# Side-chain replacements in a minibinder for a DUF6292 protein

This site on a DUF6292 domain-containing protein from Actinomycetota consists largely of loops, where charged side chains and exposed backbone mingle with a few nonpolar groups. A binder must cover that surface while compensating polar atoms for the water they lose.

Target sequence: MTDHREPLEHPDSWVDAARNYMTQSVHALLQRGLGIDRSWLDPSDPRDATVVLADTRALVWDEVTGWRIGRFGSGAQGVRTALEGAVHLGGGPLPPPAELARRVARGTAGPRREYRSYADSDGFDEVLRRY

Starting minibinder, 76 residues: SDFKKVFELAIAFLKKYAGLMTEQEISDVGLGAQAYYRLQKEKLKGNPKKRRKLRASYSEFQREMKKVYAKRKRRR

A model of the two together, with the target as the first chain:
């Protein structure tokens, strides 16, 4: 298995809907000078994704709470990621990739917030897929 | 269908054999469980009580999978 900075296509099309957003987020992080080791799309309900940084930290996105950052503990494709000392970055469940990168670079730290349900009826999936 | 038993059996299998499995094999169990979960969720469309129970069972599997995987990674 080859490690990839951008997430590979996921066999579950529902999970794969996050791939373009995550790819653009990886690019925004790289543009800010943050080294990236690997990323992947993660399971669903809620849909989850992970970006492992070169400096031993990792970012996790999920469609309910948005982004959080901490020291990478464990995780792999199909396995929910464990972060040590996780803090939430804010900005909603789908912040623009440049805004995500800005919040990471500034050291943003805030409480966990549930911005939405992952139920199918609120238009979130349509917005996610447009990236 | 008894989706709770299915997830319990998957957890028991991982607890017994994960130490002999590659990372890809463990990941494949996770992907298979997700595919099963999605199939069951669709079958239970219109039954919110059972969908909540299904989600709870899948969430427990995800937590146990995470624990099993973390123990394997600490073998140094």
């Amino acid at each position: 298995m080859t490690d990839h900075r951008e997430p590979l296509e996921h066999p579950d099309s529902w999970v794969d809907a996050a791939r373009n957003y995550m790819t653009q987020s990886v690019h925004a992080l790289l543009q800010r000078g943050l080294g990236i080791d690997r990323s992947w799309l993660d399971p669903s309900d809620p849909r989850d994704a992970t970006v492992v940084l070169a400096d031993t930290r990792a970012l996790v996105w999920d469609e309910v709470t948005g982004w959080r950052i901490g020291r990478f503990g464990s995780g792999a494709q199909g396995v929910r990621t464990a972060l040590e000392g996780a803090v939430h970055l804010g900005g909603g469940p789908l912040p623009p990739p440049a805004e995500l990168a800005r919040r990471v670079a500034r050291g943003t730290a805030g409480p966990r917030r549930e911005y939405r349900s992952y139920a199918d009826s609120d238009g979130f999936d349509e917005v996610l897929r447009r990236y | 269908s008894d989706f709770k038993k299915v997830f319990e059996l998957a957890i028991a299998f991982l607890k017994k054999y994960a130490g002999l499995m590659t990372e890809q094999e463990i990941s494949d169990v996770g992907l298979g469980a997700q595919a099963y979960y999605r199939l069951q969720k669709e079958k239970l469309k219109g039954n919110p009580k059972k969908r909540r129970k299904l989600r709870a069972s899948y969430s427990e599997f995800q937590r146990e999978m995470k624990k099993v995987y973390a123990k394997r990674k600490r073998r140094r």

All structures and binding outcomes here are computed predictions, not measurements. Each variant makes replacements in the parent sequence, meaning the best binder so far.

## Variant 1

Ser27 to Asp and Tyr37 to Ile alter binder helix 2, where serine hydrogen-bonds to the backbone of target Gln77 and tyrosine to target Asp45. The predicted effect on binding is strongly unfavorable. No reliable pose emerges, possibly because both hydrogen-bond donors are gone.

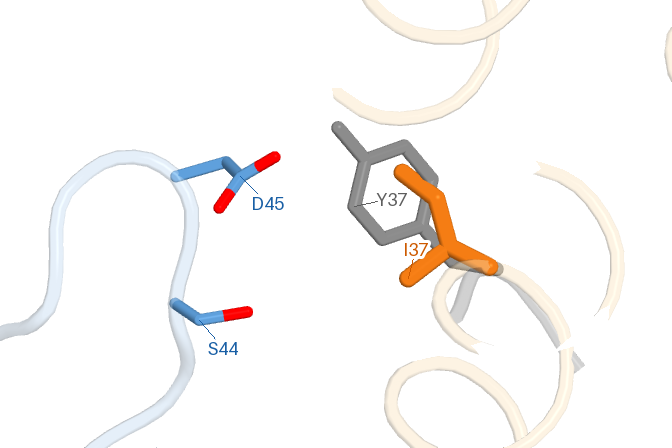
Tyr37 to Ile laid onto the parent pose near target Ser44 and Asp45, with the old side chain gray, the new one orange and target residues blue. Dashes in these pictures mark polar contacts in a single prediction; a bond that most other predictions lack is treated as absent in the text.

## Variant 2

Lys66 to Phe changes a helix 3 residue resting against target Arg80 and Ala82. In the model, this variant falls far short of the parent sequence. Its placement is uncertain; a rigid, nonpolar ring may suit this partly polar loop poorly.

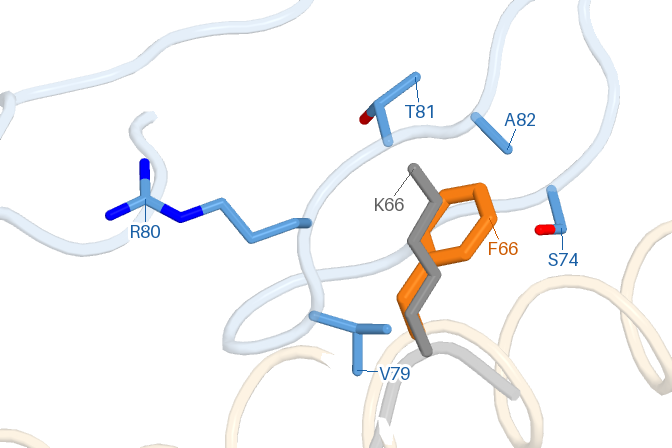
Lys66 to Phe laid onto the parent pose near target Arg80, Thr81 and Ala82.

## Variant 3

Tyr37 to Asn and Gln62 to Ser shorten the hydrogen-bond partners of target Asp45 and Arg80, respectively. Predicted affinity is sharply lowered. No dependable complex forms, perhaps because the shorter side chains cannot reach.

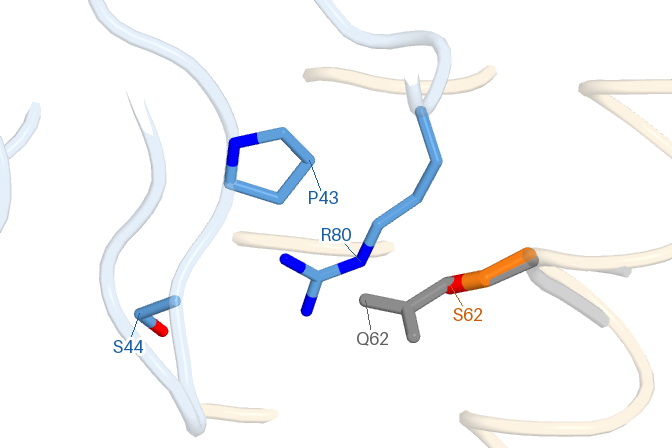
Gln62 to Ser laid onto the parent pose near target Pro43, Ser44 and Arg80.

## Variant 4

Gln24 to Ser changes a helix 2 residue without lasting target contact, and Tyr58 to Ala removes a helix 3 ring grazing target Pro43 and Ser44. The binder is expected to hold on far more loosely. Its pose is unresolved, and those sparse contacts do not explain the loss.

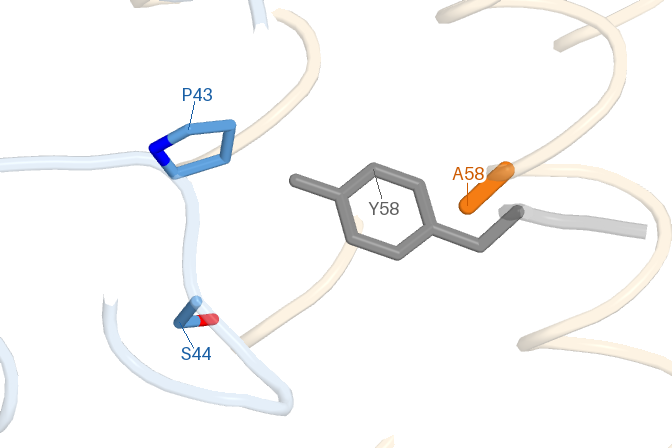
Tyr58 to Ala near target Pro43 and Ser44.

## Variant 5

Gly30 to Ile adds bulk where helix 2 skims target Gly78, while Gln62 to Met replaces the amide bonded to target Arg80. The computed effect is unfavorable. With no clear pose, crowding and a lost hydrogen bond are both plausible causes.

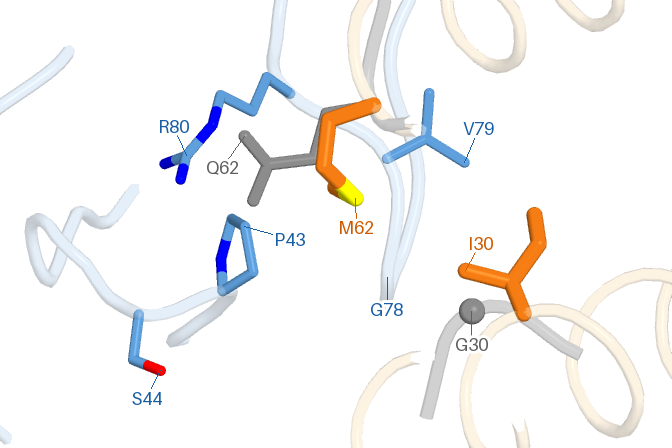
Gln62 to Met and Gly30 to Ile near target Gly78, Val79 and Arg80.

## Variant 6

Met65 to Tyr changes the helix 3 residue lying against target Val79. The variant is predicted to underperform the parent sequence by a wide margin. It cannot be placed reliably, which suggests that flexible methionine fits where a broad ring does not.

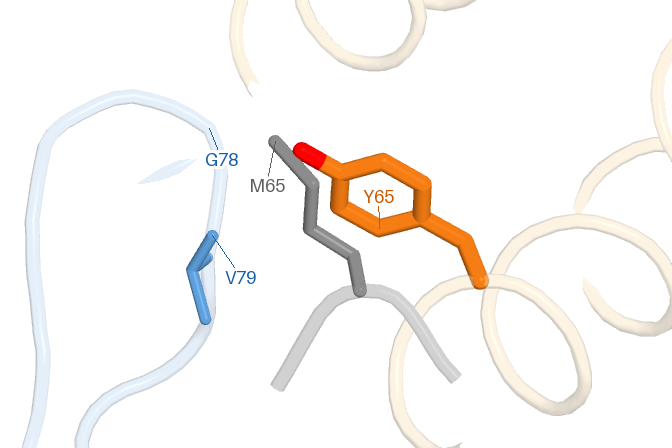
Met65 to Tyr near target Gly78 and Val79.

## Variant 7

Lys66 to Met keeps a long chain beside target Arg80 and Ala82 but removes its charge. Modelled affinity is lowered, though less than with phenylalanine. The pose is again uncertain, and the two results suggest that this position prefers a polar tip.

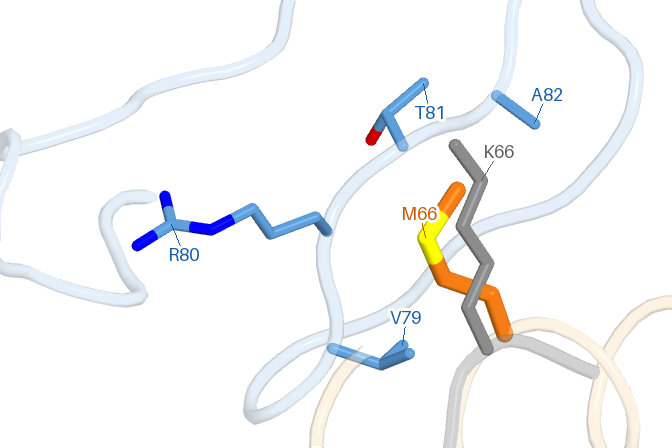
Lys66 to Met near target Arg80, Thr81 and Ala82.

## Variant 8

Arg38 to Phe changes the helix 2 contact with target Trp14, and Lys66 to Gln changes the contact with target Arg80 and Ala82. The binder is predicted to hold on more loosely.

Phe38 meets target Trp14 and Ser44, while Gln66 hydrogen-bonds to the backbone of target Arg80 and Thr81. Binder Gln34 gains a bond to the backbone of target Ser44, but binder Gln62 stops packing against target Arg80. That loss, or reduced polarity at position 38, may outweigh the new bonds.

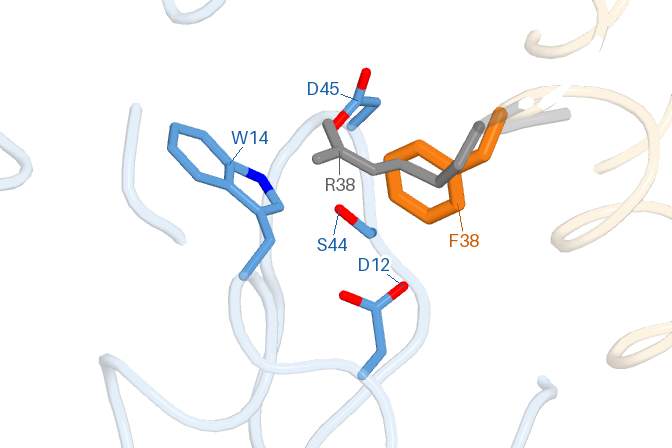
Arg38 to Phe near target Asp12, Trp14 and Ser44.

## Variant 9

Gly30 to Lys and Leu31 to Val alter helix 2 neighbors that brush target Gly78 and rest on target Gln77, respectively. The predicted effect is strongly unfavorable. No trustworthy pose results; lysine may crowd the loop, or valine may fall short of it.

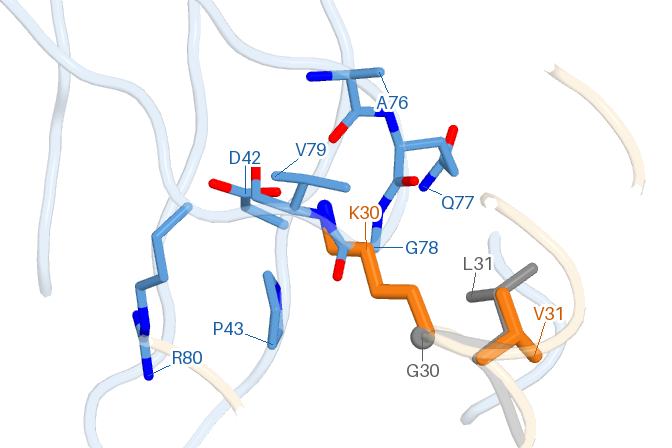
Leu31 to Val and Gly30 to Lys laid onto the parent pose near target Gln77 and Gly78.

## Variant 10

Asp2 to Gly, at a helix 1 position with no regular target contact, accompanies Lys66 to Gln beside target Arg80 and Ala82. The pair outperforms the parent sequence in the prediction and is carried forward.

Gly2 stays out of the interface, while Gln66 lies against target Arg80 and hydrogen-bonds to its backbone. A neutral amide plausibly suits that positively charged neighbor, although neither replacement is tested alone.

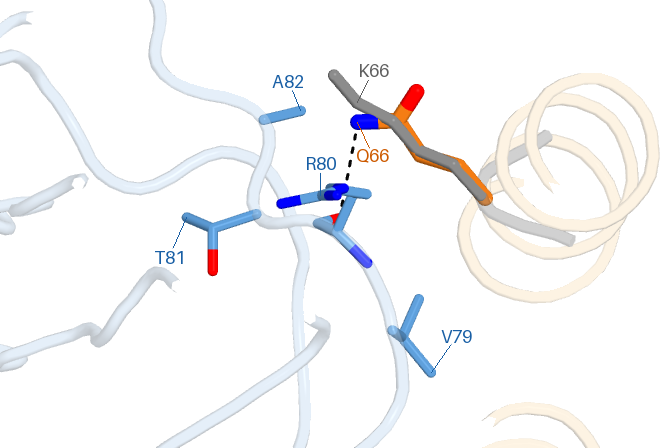
Lys66 to Gln near target Arg80, Thr81 and Ala82.

## Variant 11

Ser27 to Asn changes the backbone partner of target Gln77. Tyr69 to Leu removes a helix 3 ring that covers target Ser74, Gly75, Ala76 and Val79 and bonds to the Gly75 backbone. Computed affinity drops steeply. The pose is unresolved, and disrupting either backbone bond could be responsible.

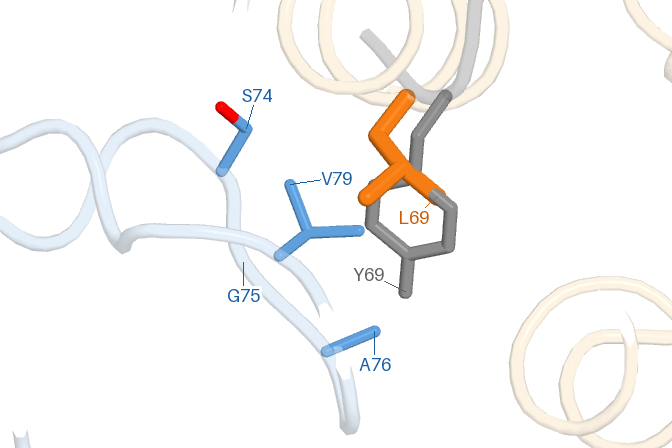
Tyr69 to Leu near target Ser74, Gly75, Ala76 and Val79.

## Variant 12

On helix 2, Gln34 to Met replaces an amide bonded to target Asp12 and Ser44, and Lys41 to Glu reverses the charge paired with target Asp45. The modelled grip is looser.

Met34 touches target Pro43, Glu41 sits near the like-charged target Asp45, and binder Arg55 loses its bond to target Tyr118. Repulsion and missing hydrogen bonds may both contribute.

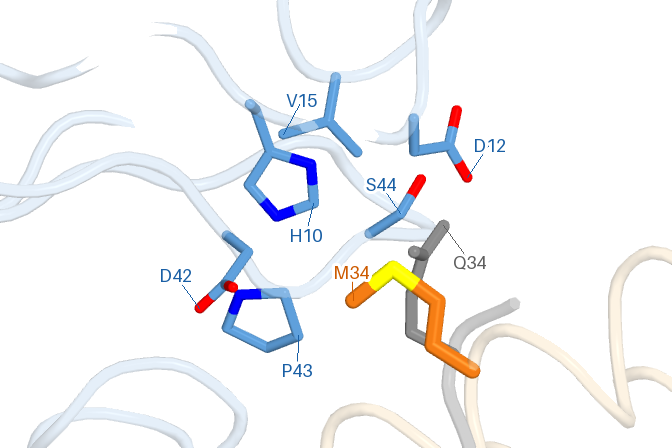
Gln34 to Met near target Asp12, Pro43 and Ser44.

## Variant 13

Leu20 to Lys adds charge at a binder loop position without persistent target contact. The predicted effect is favorable, and the replacement is kept. Lys20 makes no lasting contact either, and binder Leu31 loses one with target His10, so the contacts leave the gain unexplained.

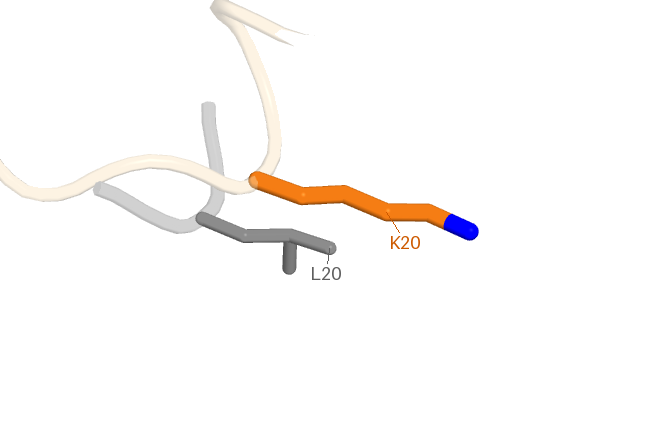
Leu20 to Lys, with no target residue close enough to draw.

## Variant 14

Arg72 to Trp and Arg75 to Lys alter the end of helix 3, where neither arginine consistently meets the target. The variant is computed to outperform the parent sequence, and both replacements stay. Neither new residue engages the target steadily, so the benefit may be indirect.

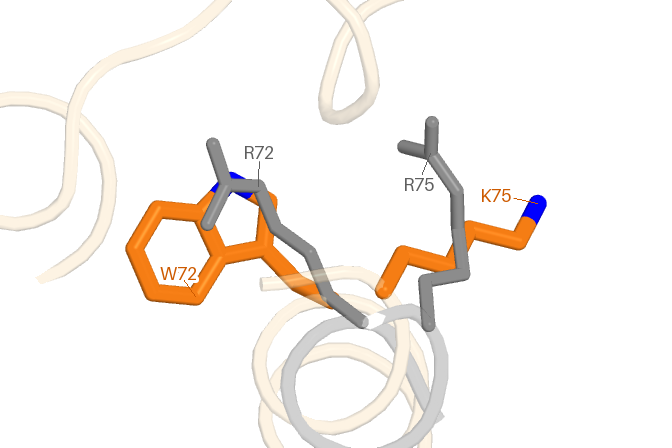
Arg72 to Trp and Arg75 to Lys, with no target residue close enough to draw.

## Variant 15

Tyr69 to His shrinks the ring covering target Ser74, Gly75, Ala76 and Val79. Predicted affinity is raised, and histidine joins the parent sequence.

His69 keeps those contacts and the bond to the backbone of target Gly75. Binder Glu23, Gln66 and Lys73 gain contacts with target Ala76, Ala82 and Phe72, respectively. A smaller ring that still hydrogen-bonds, as leucine cannot, may let the helices settle closer.

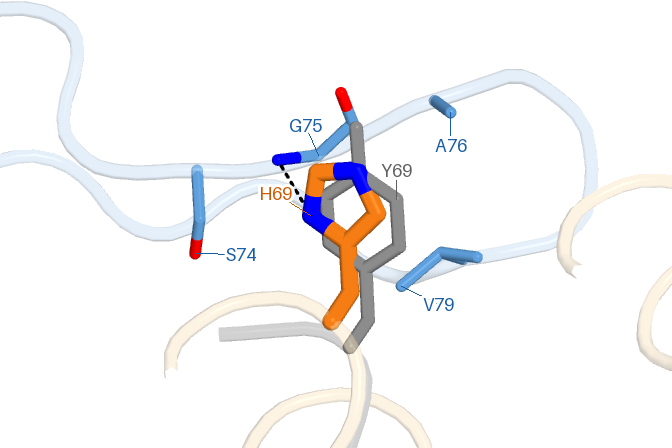
Tyr69 to His near target Ser74, Gly75, Ala76 and Val79.

## Variant 16

Gly30 to Ile, now alone, enlarges the residue skimming target Gly78. The binder is expected to hold on more loosely.

Ile30 presses on target Gly78 and binder Ser27 gains packing on target Gln77. However, binder Gln34 loses its bonds to target Asp12 and Ser44, and binder Gln62 its packing on target Arg80. The bulk probably wedges the surfaces apart.

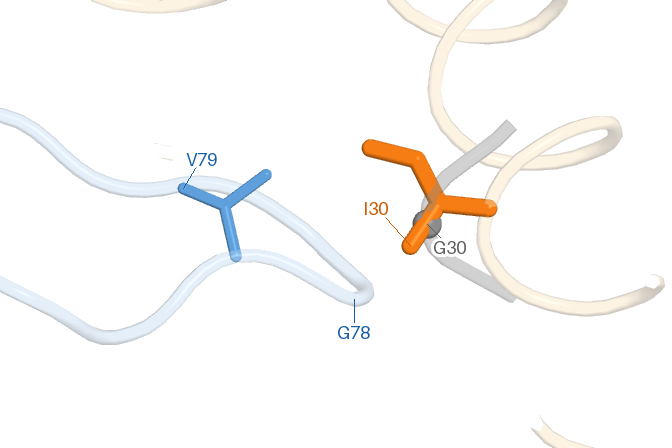
Gly30 to Ile near target Gly78 and Val79.

## Variant 17

Arg38 to Tyr replaces a residue that touches target Trp14 and salt-bridges target Asp12, while Ala70 to Leu enlarges a helix 3 residue grazing target Ser74. The predicted effect is about neutral, and neither is kept.

Tyr38 hydrogen-bonds to target Trp14, Ser44 and Asp45, Leu70 contacts target Gly73, Ser74 and Ala82, and binder Arg74 pairs with target Glu84. Losses appear to cancel these gains: the original salt bridge goes, binder Gln34 loses both hydrogen bonds, and binder Glu23 leaves target Ala76.

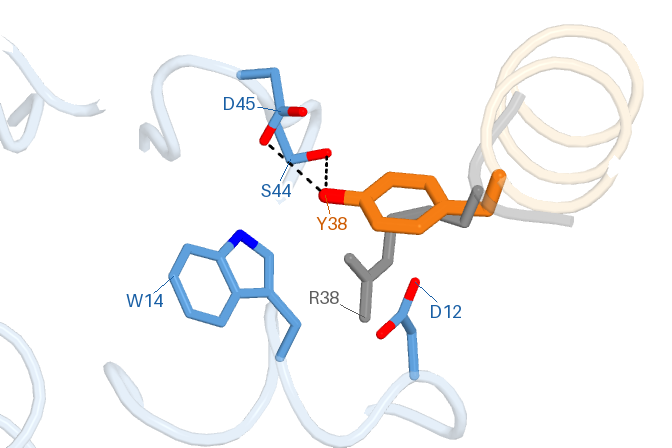
Arg38 to Tyr near target Asp12, Trp14, Ser44 and Asp45.

## Variant 18

Glu23 to Phe changes the helix 2 residue against target Ala76. In the model, it greatly underperforms the parent sequence. Phe23 keeps that contact, but binder Gln34 loses both hydrogen bonds and binder Lys73 leaves target Phe72, suggesting that the ring shifts the whole binder.

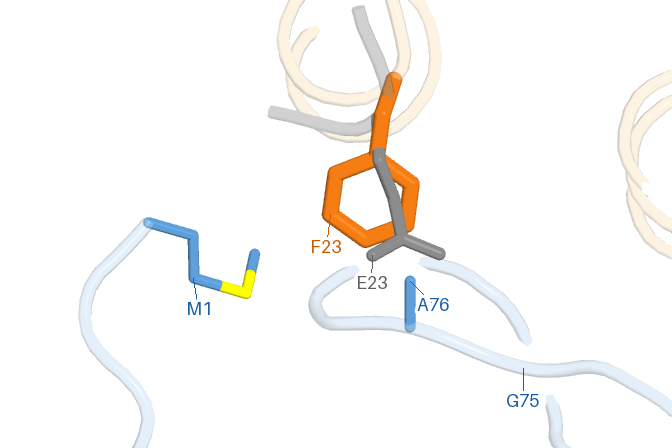
Glu23 to Phe near target Met1, Gly75 and Ala76.

## What the target wants from a binder

The best design is variant 15, predicted to bind far better than the start. It carries Asp2 to Gly, Leu20 to Lys, Lys66 to Gln, Tyr69 to His, Arg72 to Trp and Arg75 to Lys.

Final sequence: SGFKKVFELAIAFLKKYAGKMTEQEISDVGLGAQAYYRLQKEKLKGNPKKRRKLRASYSEFQREMQKVHAKWKRKR

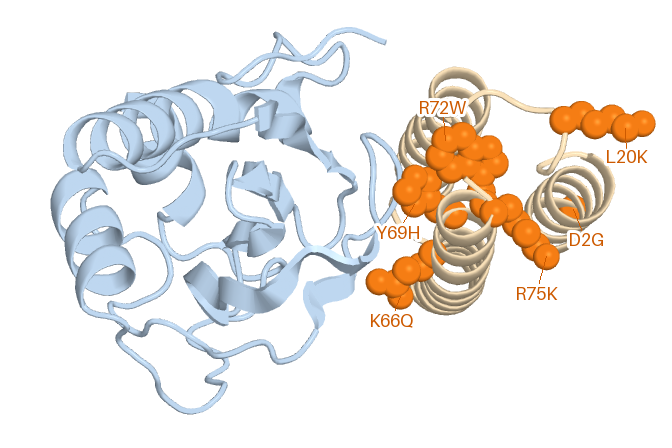
The final complex, with the target pale blue, the binder pale orange and side chains differing from the start as orange spheres.

On binder helix 2, the predictions favor hydrogen-bond donors and positive charges: Gln34 and Arg38 facing target Asp12, Tyr37 and Lys41 facing target Asp45, and Ser27 at the backbone of target Gln77. Binder Gly30 appears to leave room for target Gly78.

On helix 3, they favor the amides of Gln62 and Gln66 around target Arg80, flexible Met65 on target Val79, and the compact polar ring of His69 at target Gly75. Binder Arg55 and Lys73 extend the interface to target Tyr118 and Phe72.

The predictions disfavor bulk at binder position 30, aromatic rings at 23 and 65, nonpolar residues at 66 and, probably, negative charge at 41. Added contacts bring no predicted gain in variants that sacrifice the hydrogen bonds of binder Gln34.